A nanobody against Halomonas Cas2

The starting design is a nanobody of 113 residues, and it has no reliably predicted position on its target, the CRISPR-associated endonuclease Cas2 from Halomonas. All structures and binding effects here come from computation, not from laboratory measurement.

Target sequence: MAVTGVNWLVCYDIRDSRRLRRVHRCCRHWGMPLQRSVFACALKAEDLGVMIEELRSLMDEGEDDVRLYPIEDLANAIIQGTTRLPLMVESLIRMQQQGIVDDDREPEG

Starting nanobody: QVQLQESGGGLVQAGGSLRLSCAASGNTLSLLSMGWYRQAPGKEREFVAAIFYSGSTDYADSVKGRFTISRDNAKNTVYLQMNSLKPEDTAVYYCASGDGLYWGQGTQVTVSS

In silico complex, binder last:
Amino acid sequence: MAVTGVNWLVCYDIRDSRRLRRVHRCCRHWGMPLQRSVFACALKAEDLGVMIEELRSLMDEGEDDVRLYPIEDLANAIIQGTTRLPLMVESLIRMQQQGIVDDDREPEG
Amino acid sequence: QVQLQESGGGLVQAGGSLRLSCAASGNTLSLLSMGWYRQAPGKEREFVAAIFYSGSTDYADSVKGRFTISRDNAKNTVYLQMNSLKPEDTAVYYCASGDGLYWGQGTQVTVSS
Repeated sequence: MAVTGVNWLVCYDIRDSRRLRRVHRCCRHWGMPLQRSVFACALKAEDLGVMIEELRSLMDEGEDDVRLYPIEDLANAIIQGTTRLPLMVESLIRMQQQGIVDDDREPEG
Repeated sequence: QVQLQESGGGLVQAGGSLRLSCAASGNTLSLLSMGWYRQAPGKEREFVAAIFYSGSTDYADSVKGRFTISRDNAKNTVYLQMNSLKPEDTAVYYCASGDGLYWGQGTQVTVSS
């Protein structure tokens, strides 16, 4: 019948390093990093609203760009180049097995 | 691409407990969130509980305080601990990915009075 959540692709381009760190930390709470400045988030409806308001409060709408796209099936993503999609699948499996591997390193993107 | 398998169902007396498991295999990228649903005879399938990437959980009002969803990332498995069971909890229980694309075959839970 009803599904409990929708997957979102959250992408951002933040122009200030302090705001970038805060946006990244916000996204780390809600979702899994896929690539620089891109997260996959599985969110229930009220959490989507909470996340949008948090992002708005952290960004400068005149300089920064934040986009959220609904997506259906990440398992069928096509990846080309020197990406880590095979490694990303292995990394996602490893992260699921060990918990979220992460750090507070400053993001670049 | 993702296969989900439920286990742990059975017959239990009212007031009793059961723990359901949902093992996931295959490409688990779409398993950022997982949920449990149930369907009683003659009724529509209804939401029971969900667990999200952030650790957030959600429960149907009818099970709050009695059921707990959790997951074990090392085993790629989601659990539903069902306590204080009532005859009204009798149903086939299904696990599913949060996007609704992948479903298990279901496990029967029967609560006798």

Numbering runs sequentially along each chain, with no antibody scheme. Each step is compared with the incumbent, the best design so far, and every swap is made in the binder.

Were the binder to take on Leu31 to Phe, in CDR1, the predicted result would be better binding. The larger aromatic side chain makes no consistent contact with the target, so the contacts do not explain the gain. Phe31 is carried forward.

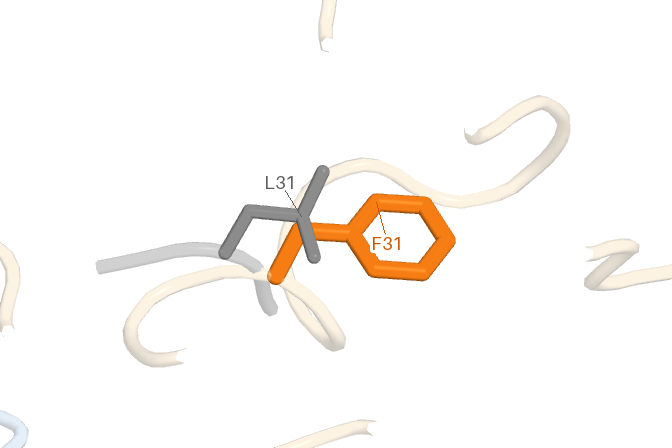
Leu31 to Phe, with the old side chain gray and the new one orange; target residues, blue in these close-ups, are too distant to appear. In every panel, a dashed line is a polar contact in that particular model; the text follows the consensus of the predictions, so the two can differ.

Ala50 to Leu in CDR2, together with Asp99 to Met in CDR3, is predicted to be strongly affinity-reducing. Ala50 rests against target Thr4, and Asp99 grazes target Asn7 and Asp73. With two larger hydrophobic side chains, the binder has no dependable placement. Either swap could be responsible, and both are dropped.

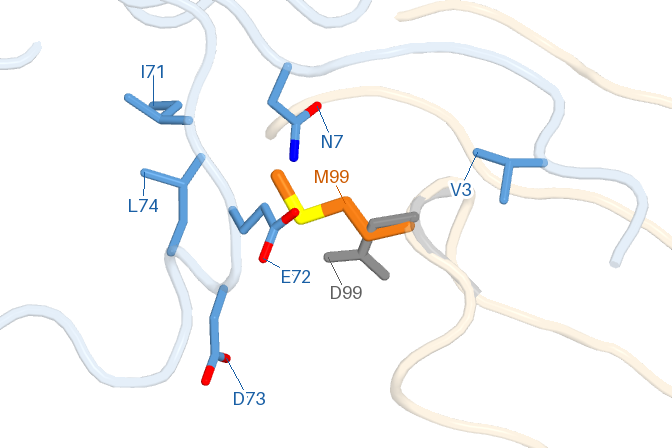
Asp99 to Met, overlaid on the earlier pose near target Asn7 and Asp73.

In the Ser30 to Asp variant, modelled recognition of the target is about the same. Both side chains only brush target Ala75, which may be why this CDR1 position tolerates a charge. The binder shifts, its Leu101 and Tyr102 lose contact with target Asp73, and Tyr102 also leaves Ala75, at no evident net cost. The incumbent stays.

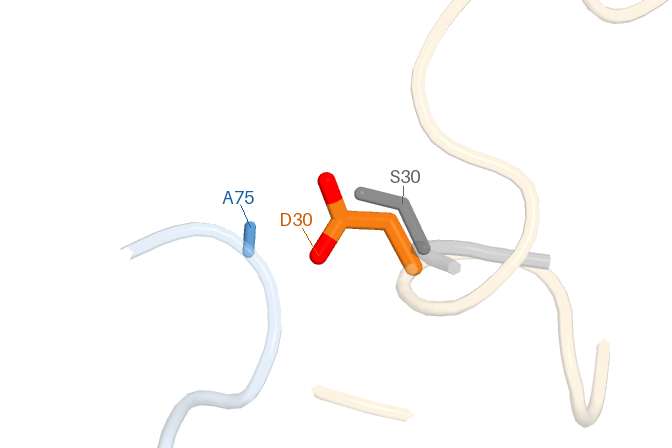
Ser30 to Asp beside target Ala75, with the old binder overlaid on the new pose.

Next comes Gly98 to Ala, and binding drops sharply, per the model. This CDR3 glycine lightly touches target Thr4 and Gly5, and with alanine the binder's position becomes uncertain. There may be no room for a methyl group, or the loop may need a backbone shape that glycine adopts more easily. Gly98 stays.

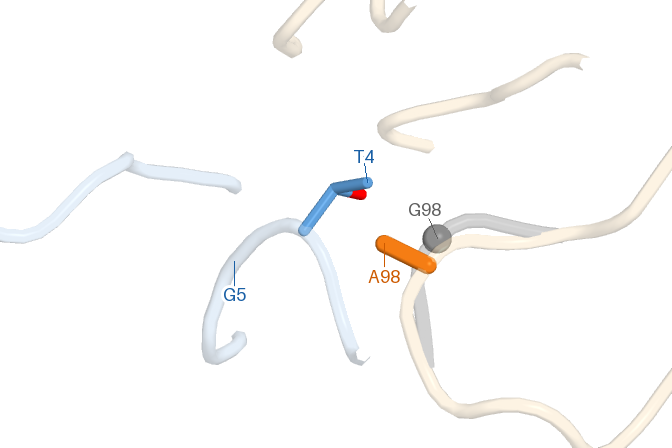
Gly98 to Ala, overlaid on the earlier pose near target Thr4 and Gly5.

The paired swaps Thr28 to Gln and Ser56 to Gly greatly reduce predicted affinity. Thr28, in CDR1, only skims target Val89, while Ser56, in CDR2, hydrogen-bonds to target Asp47. The variant has no settled pose. Removing the serine hydroxyl is a plausible cause, but the two effects cannot be separated, and neither swap is kept.

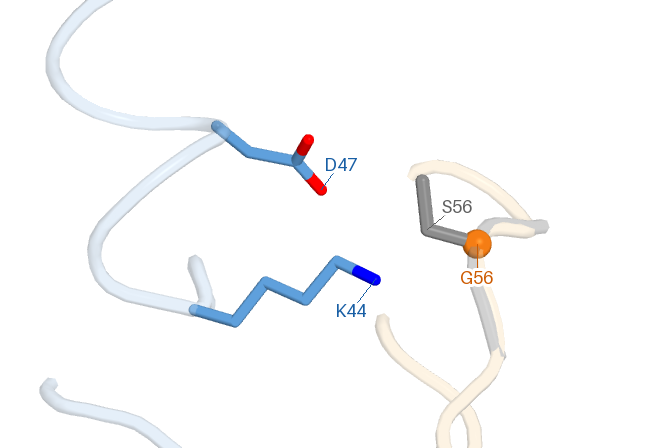
Ser56 to Gly, overlaid on the earlier pose near target Lys44 and Asp47.

Were the binder to take on Ala50 to His and Asp99 to Glu, the expected result would be a loss of binding. Glutamate keeps the charge near target Asn7 and Asp73 but reaches farther, and histidine puts a ring where a methyl met target Thr4. Again the binder cannot be placed with confidence. Crowding at either position is possible, and the incumbent stands.

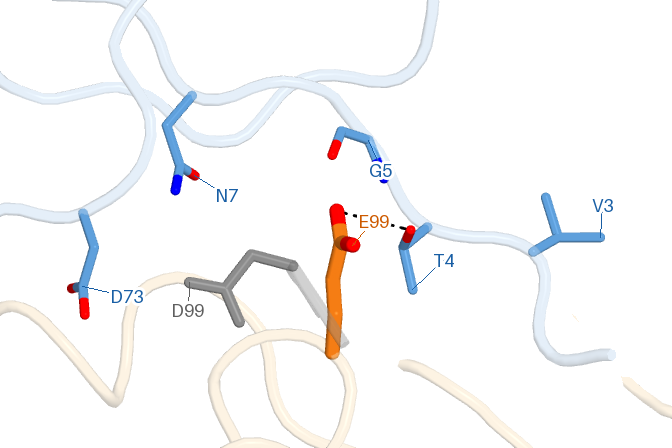
Asp99 to Glu, with target Val3, Thr4, Gly5, Asn7 and Asp73.

Ser33 to Val, in CDR1, is computed to be strongly affinity-enhancing. Serine just reaches target Ala42, whereas valine nestles against target Val3, a natural hydrophobic partner. As the pose shifts, binder Leu32 meets target Ala42, binder Tyr37 meets target Met1, and binder Ala50 meets target Val3. Binder Phe52 leaves target Thr4, and binder Leu101 and Tyr102 leave target Asp73. The new nonpolar packing apparently outweighs these losses, and Val33 joins the incumbent.

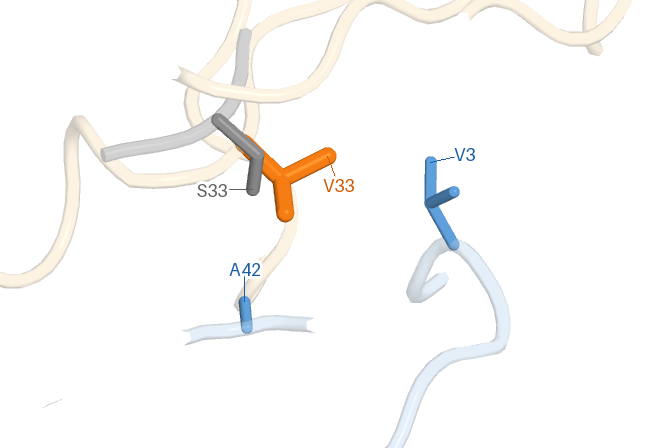
Ser33 to Val near target Val3 and Ala42, with the old binder overlaid on the new pose.

In the Ser56 to Glu variant, predicted recognition is far poorer. Serine's hydrogen bond to target Asp47 gives way to a complex with no clear arrangement. A longer, negative side chain would be expected to suit that carboxylate badly. The swap is discarded.

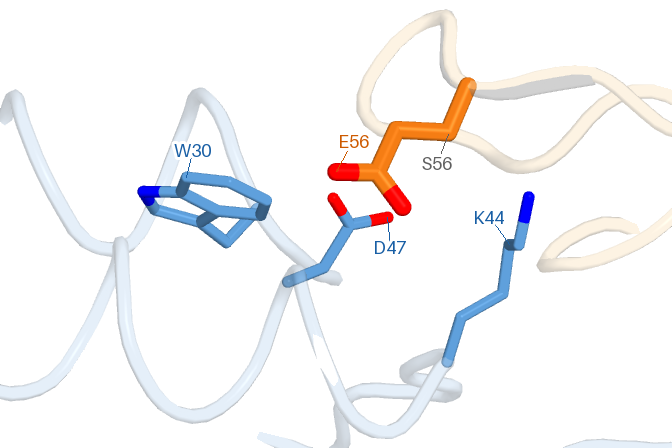
Ser56 to Glu, overlaid on the earlier pose near target Trp30, Lys44 and Asp47.

With Ser56 to Asn, binding falls steeply in the model. Asparagine keeps a hydrogen bond to target Asp47 and adds packing against it, so the contacts alone do not account for the fall. Taken with the glutamate result, this suggests that the site needs serine's small size as well as a donor. Ser56 remains.

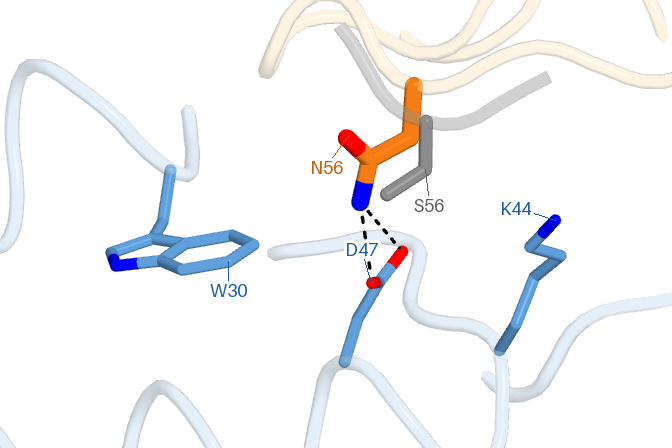
Ser56 to Asn, with target Trp30, Lys44 and Asp47.

The Phe52 to Tyr swap, in CDR2, enhances predicted affinity. Phenylalanine lies against target Gly5, Ala42 and Lys44. Tyrosine keeps all three, adds Val3, and hydrogen-bonds to the backbone of Thr4 and Gly5. Binder Leu32 loses target Ala42, and binder Phe47 and Ala50 lose target Val3. The gain probably comes from a hydroxyl that can engage exposed backbone while the ring goes on packing. Tyr52 is carried forward.

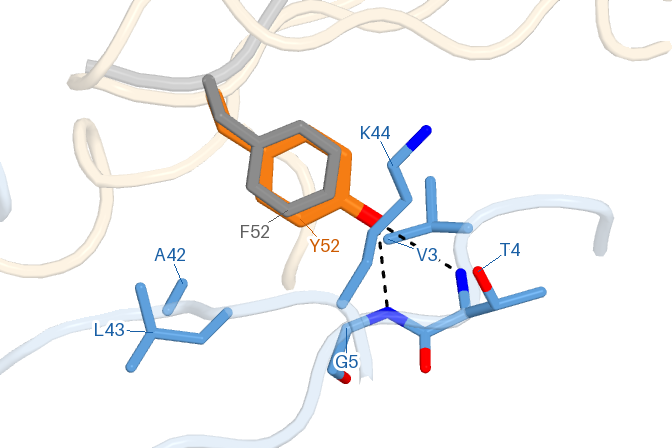
Phe52 to Tyr, with target Val3, Thr4, Gly5, Ala42 and Lys44.

Were the binder to take on Asp58 to Leu, the modelled result would be a large loss of binding. This CDR2 aspartate forms a salt bridge with target Lys44. Leucine is similar in shape but uncharged, and the variant finds no definite pose, which suggests that the charge pair helps locate the binder. Asp58 stays.

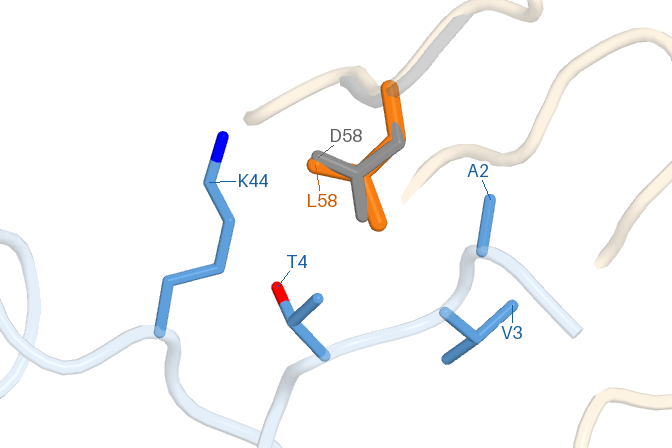
Asp58 to Leu, overlaid on the earlier pose near target Val3, Thr4 and Lys44.

The prediction for Tyr53 to Gly is strongly affinity-reducing. This CDR2 ring covers target Gly31 and Met32, and without it the binder's placement is unresolved. Glycine removes a broad packing surface and loosens the loop, and either could matter. The incumbent keeps Tyr53.

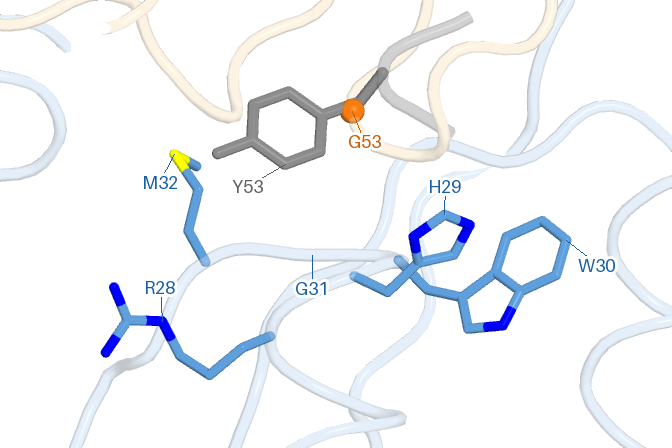
Tyr53 to Gly, with target His29, Trp30, Gly31 and Met32.

In the Tyr52 to His variant, computed recognition is much poorer. Histidine hydrogen-bonds to the backbone of target Ala42, but gives up tyrosine's packing with target Val3, Gly5, Ala42 and Lys44 and its bonds to Thr4 and Gly5. Binder Leu32 regains target Ala42. The smaller, more polar ring seems unable to fill the site, and Tyr52 is retained.

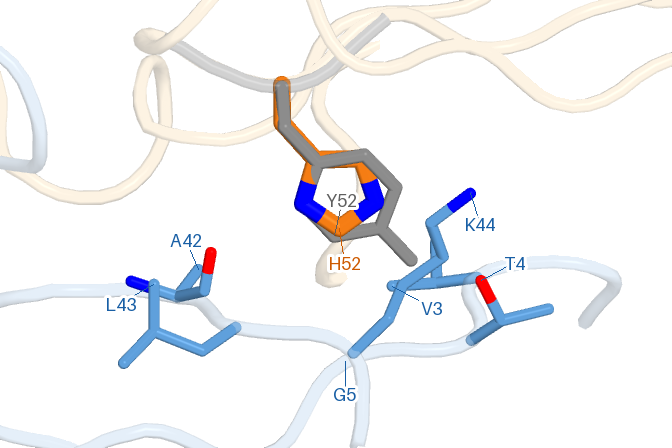
Tyr52 to His, with target Val3, Thr4, Gly5, Ala42 and Lys44.

Trying Tyr52 to Phe with Asp58 to Leu makes binding drop sharply, per the model. The binder adopts a different pose, with Phe52 against target Gly31, Met32 and Ala42, and Leu58 against target Gly5 and Leu92. These contacts apparently cannot replace the backbone hydrogen bonds and the salt bridge. Each residue has already proved the less favored choice on its own, and neither is kept.

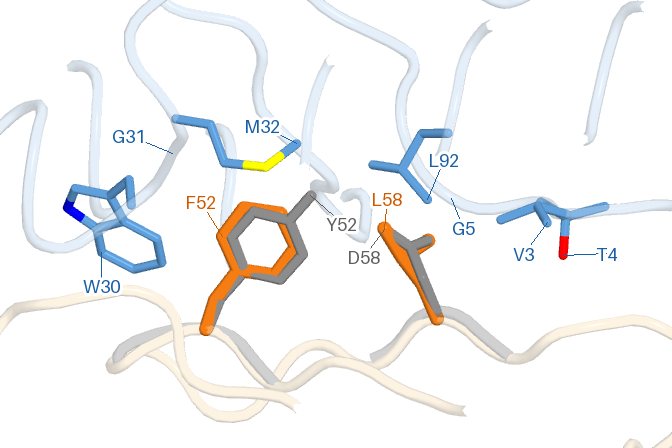
Tyr52 to Phe and Asp58 to Leu near target Gly5, Gly31, Met32 and Leu92, with the old binder overlaid on the new pose.

The swaps Asn27 to Tyr and Ser54 to Gly together enhance predicted affinity. In CDR1, position 27 trades a backbone-to-backbone hydrogen bond with target Met88 for packing against target Pro86, a good partner for an aromatic ring. In CDR2, position 54 trades packing with target His29 and Trp30 for a hydrogen bond from its own backbone to His29. The pose shifts: binder Leu29 leaves target Leu74 and gains Val6, binder Val33 meets target Thr4, and binder Tyr52 moves its hydrogen bonding from the backbone of target Thr4 and Gly5 to that of Val3. Neither swap can be credited alone, and both enter the incumbent.

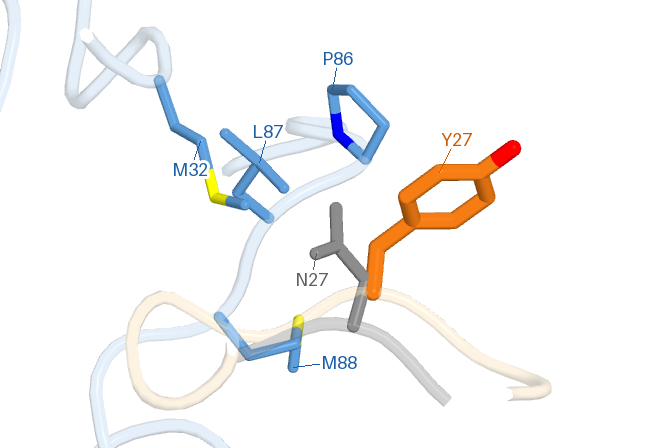
Asn27 to Tyr, with target Met32, Pro86, Leu87 and Met88.

Were the binder to take on Leu29 to Gln, the predicted result would be weaker binding. This CDR1 leucine sits among target Val6, Met32, Ala40 and Leu87, while glutamine contacts only Leu74. The binder shifts, and its Tyr52 gains target Ala42, but its Val33 packing and Asp99 backbone hydrogen bond with target Thr4 are lost. A polar amide probably suits this hydrophobic cluster poorly. Leu29 stays.

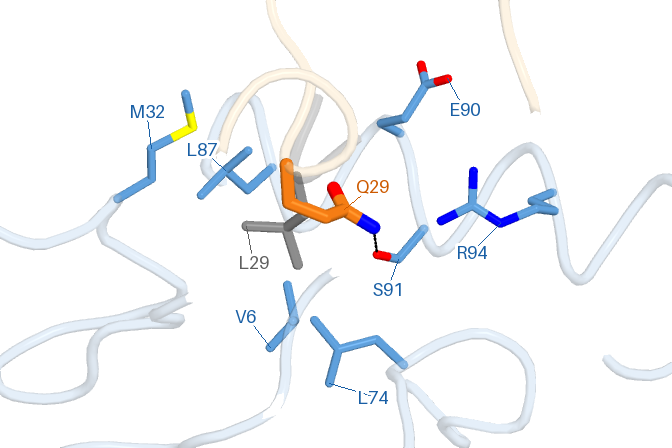
Leu29 to Gln, with target Val6, Met32, Leu74 and Leu87.

The best design overall therefore carries Tyr27, Phe31, Val33, Tyr52 and Gly54. It is predicted to bind far better than the start, with a confidently modelled interface.

Final nanobody: QVQLQESGGGLVQAGGSLRLSCAASGYTLSFLVMGWYRQAPGKEREFVAAIYYGGSTDYADSVKGRFTISRDNAKNTVYLQMNSLKPEDTAVYYCASGDGLYWGQGTQVTVSS

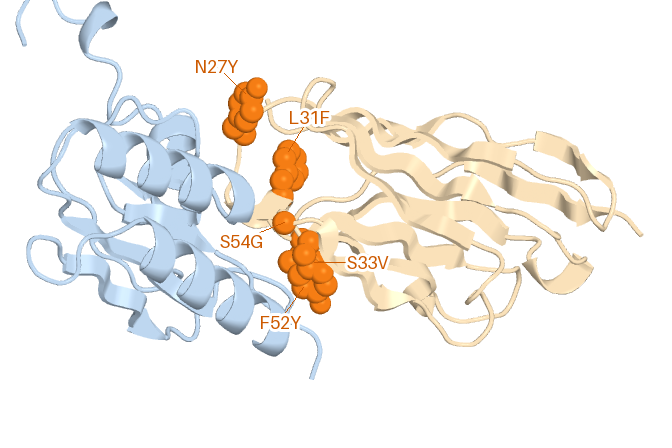
The final complex, with the target pale blue, the binder pale orange, and side chains that differ from the start as orange spheres.

The predictions favor an interface carried mainly by CDR1 and CDR2. CDR1 supplies hydrophobic side chains: Leu29 in the target's Val6, Met32, Ala40 and Leu87 cluster, Leu32 against target Gly31, Met32, Ala40 and Cys41, and Val33 at target Thr4. Binder Tyr27 rests on target Pro86, though its benefit is seen only together with Gly54, and Phe31 is favored without an evident contact.

In CDR2, the predictions favor tyrosine at 52, for both packing and hydrogen bonding to the target's N-terminal backbone, and the Tyr53 ring over target His29, Gly31 and Met32. They also favor a small donor, Ser56, for target Asp47 and a negative charge, Asp58, for target Lys44. The backbones of binder Gly54, Thr57 and Asp99 add hydrogen bonds to target His29, Lys44 and Thr4, respectively.

The changes to avoid, according to the model, are a polar residue at binder position 29, a smaller residue at 52 or 53, a larger one at 56 or 98, and loss of the charge at 58. Enlarging positions 50 and 99 together is also disfavored, although their separate tolerances remain unknown.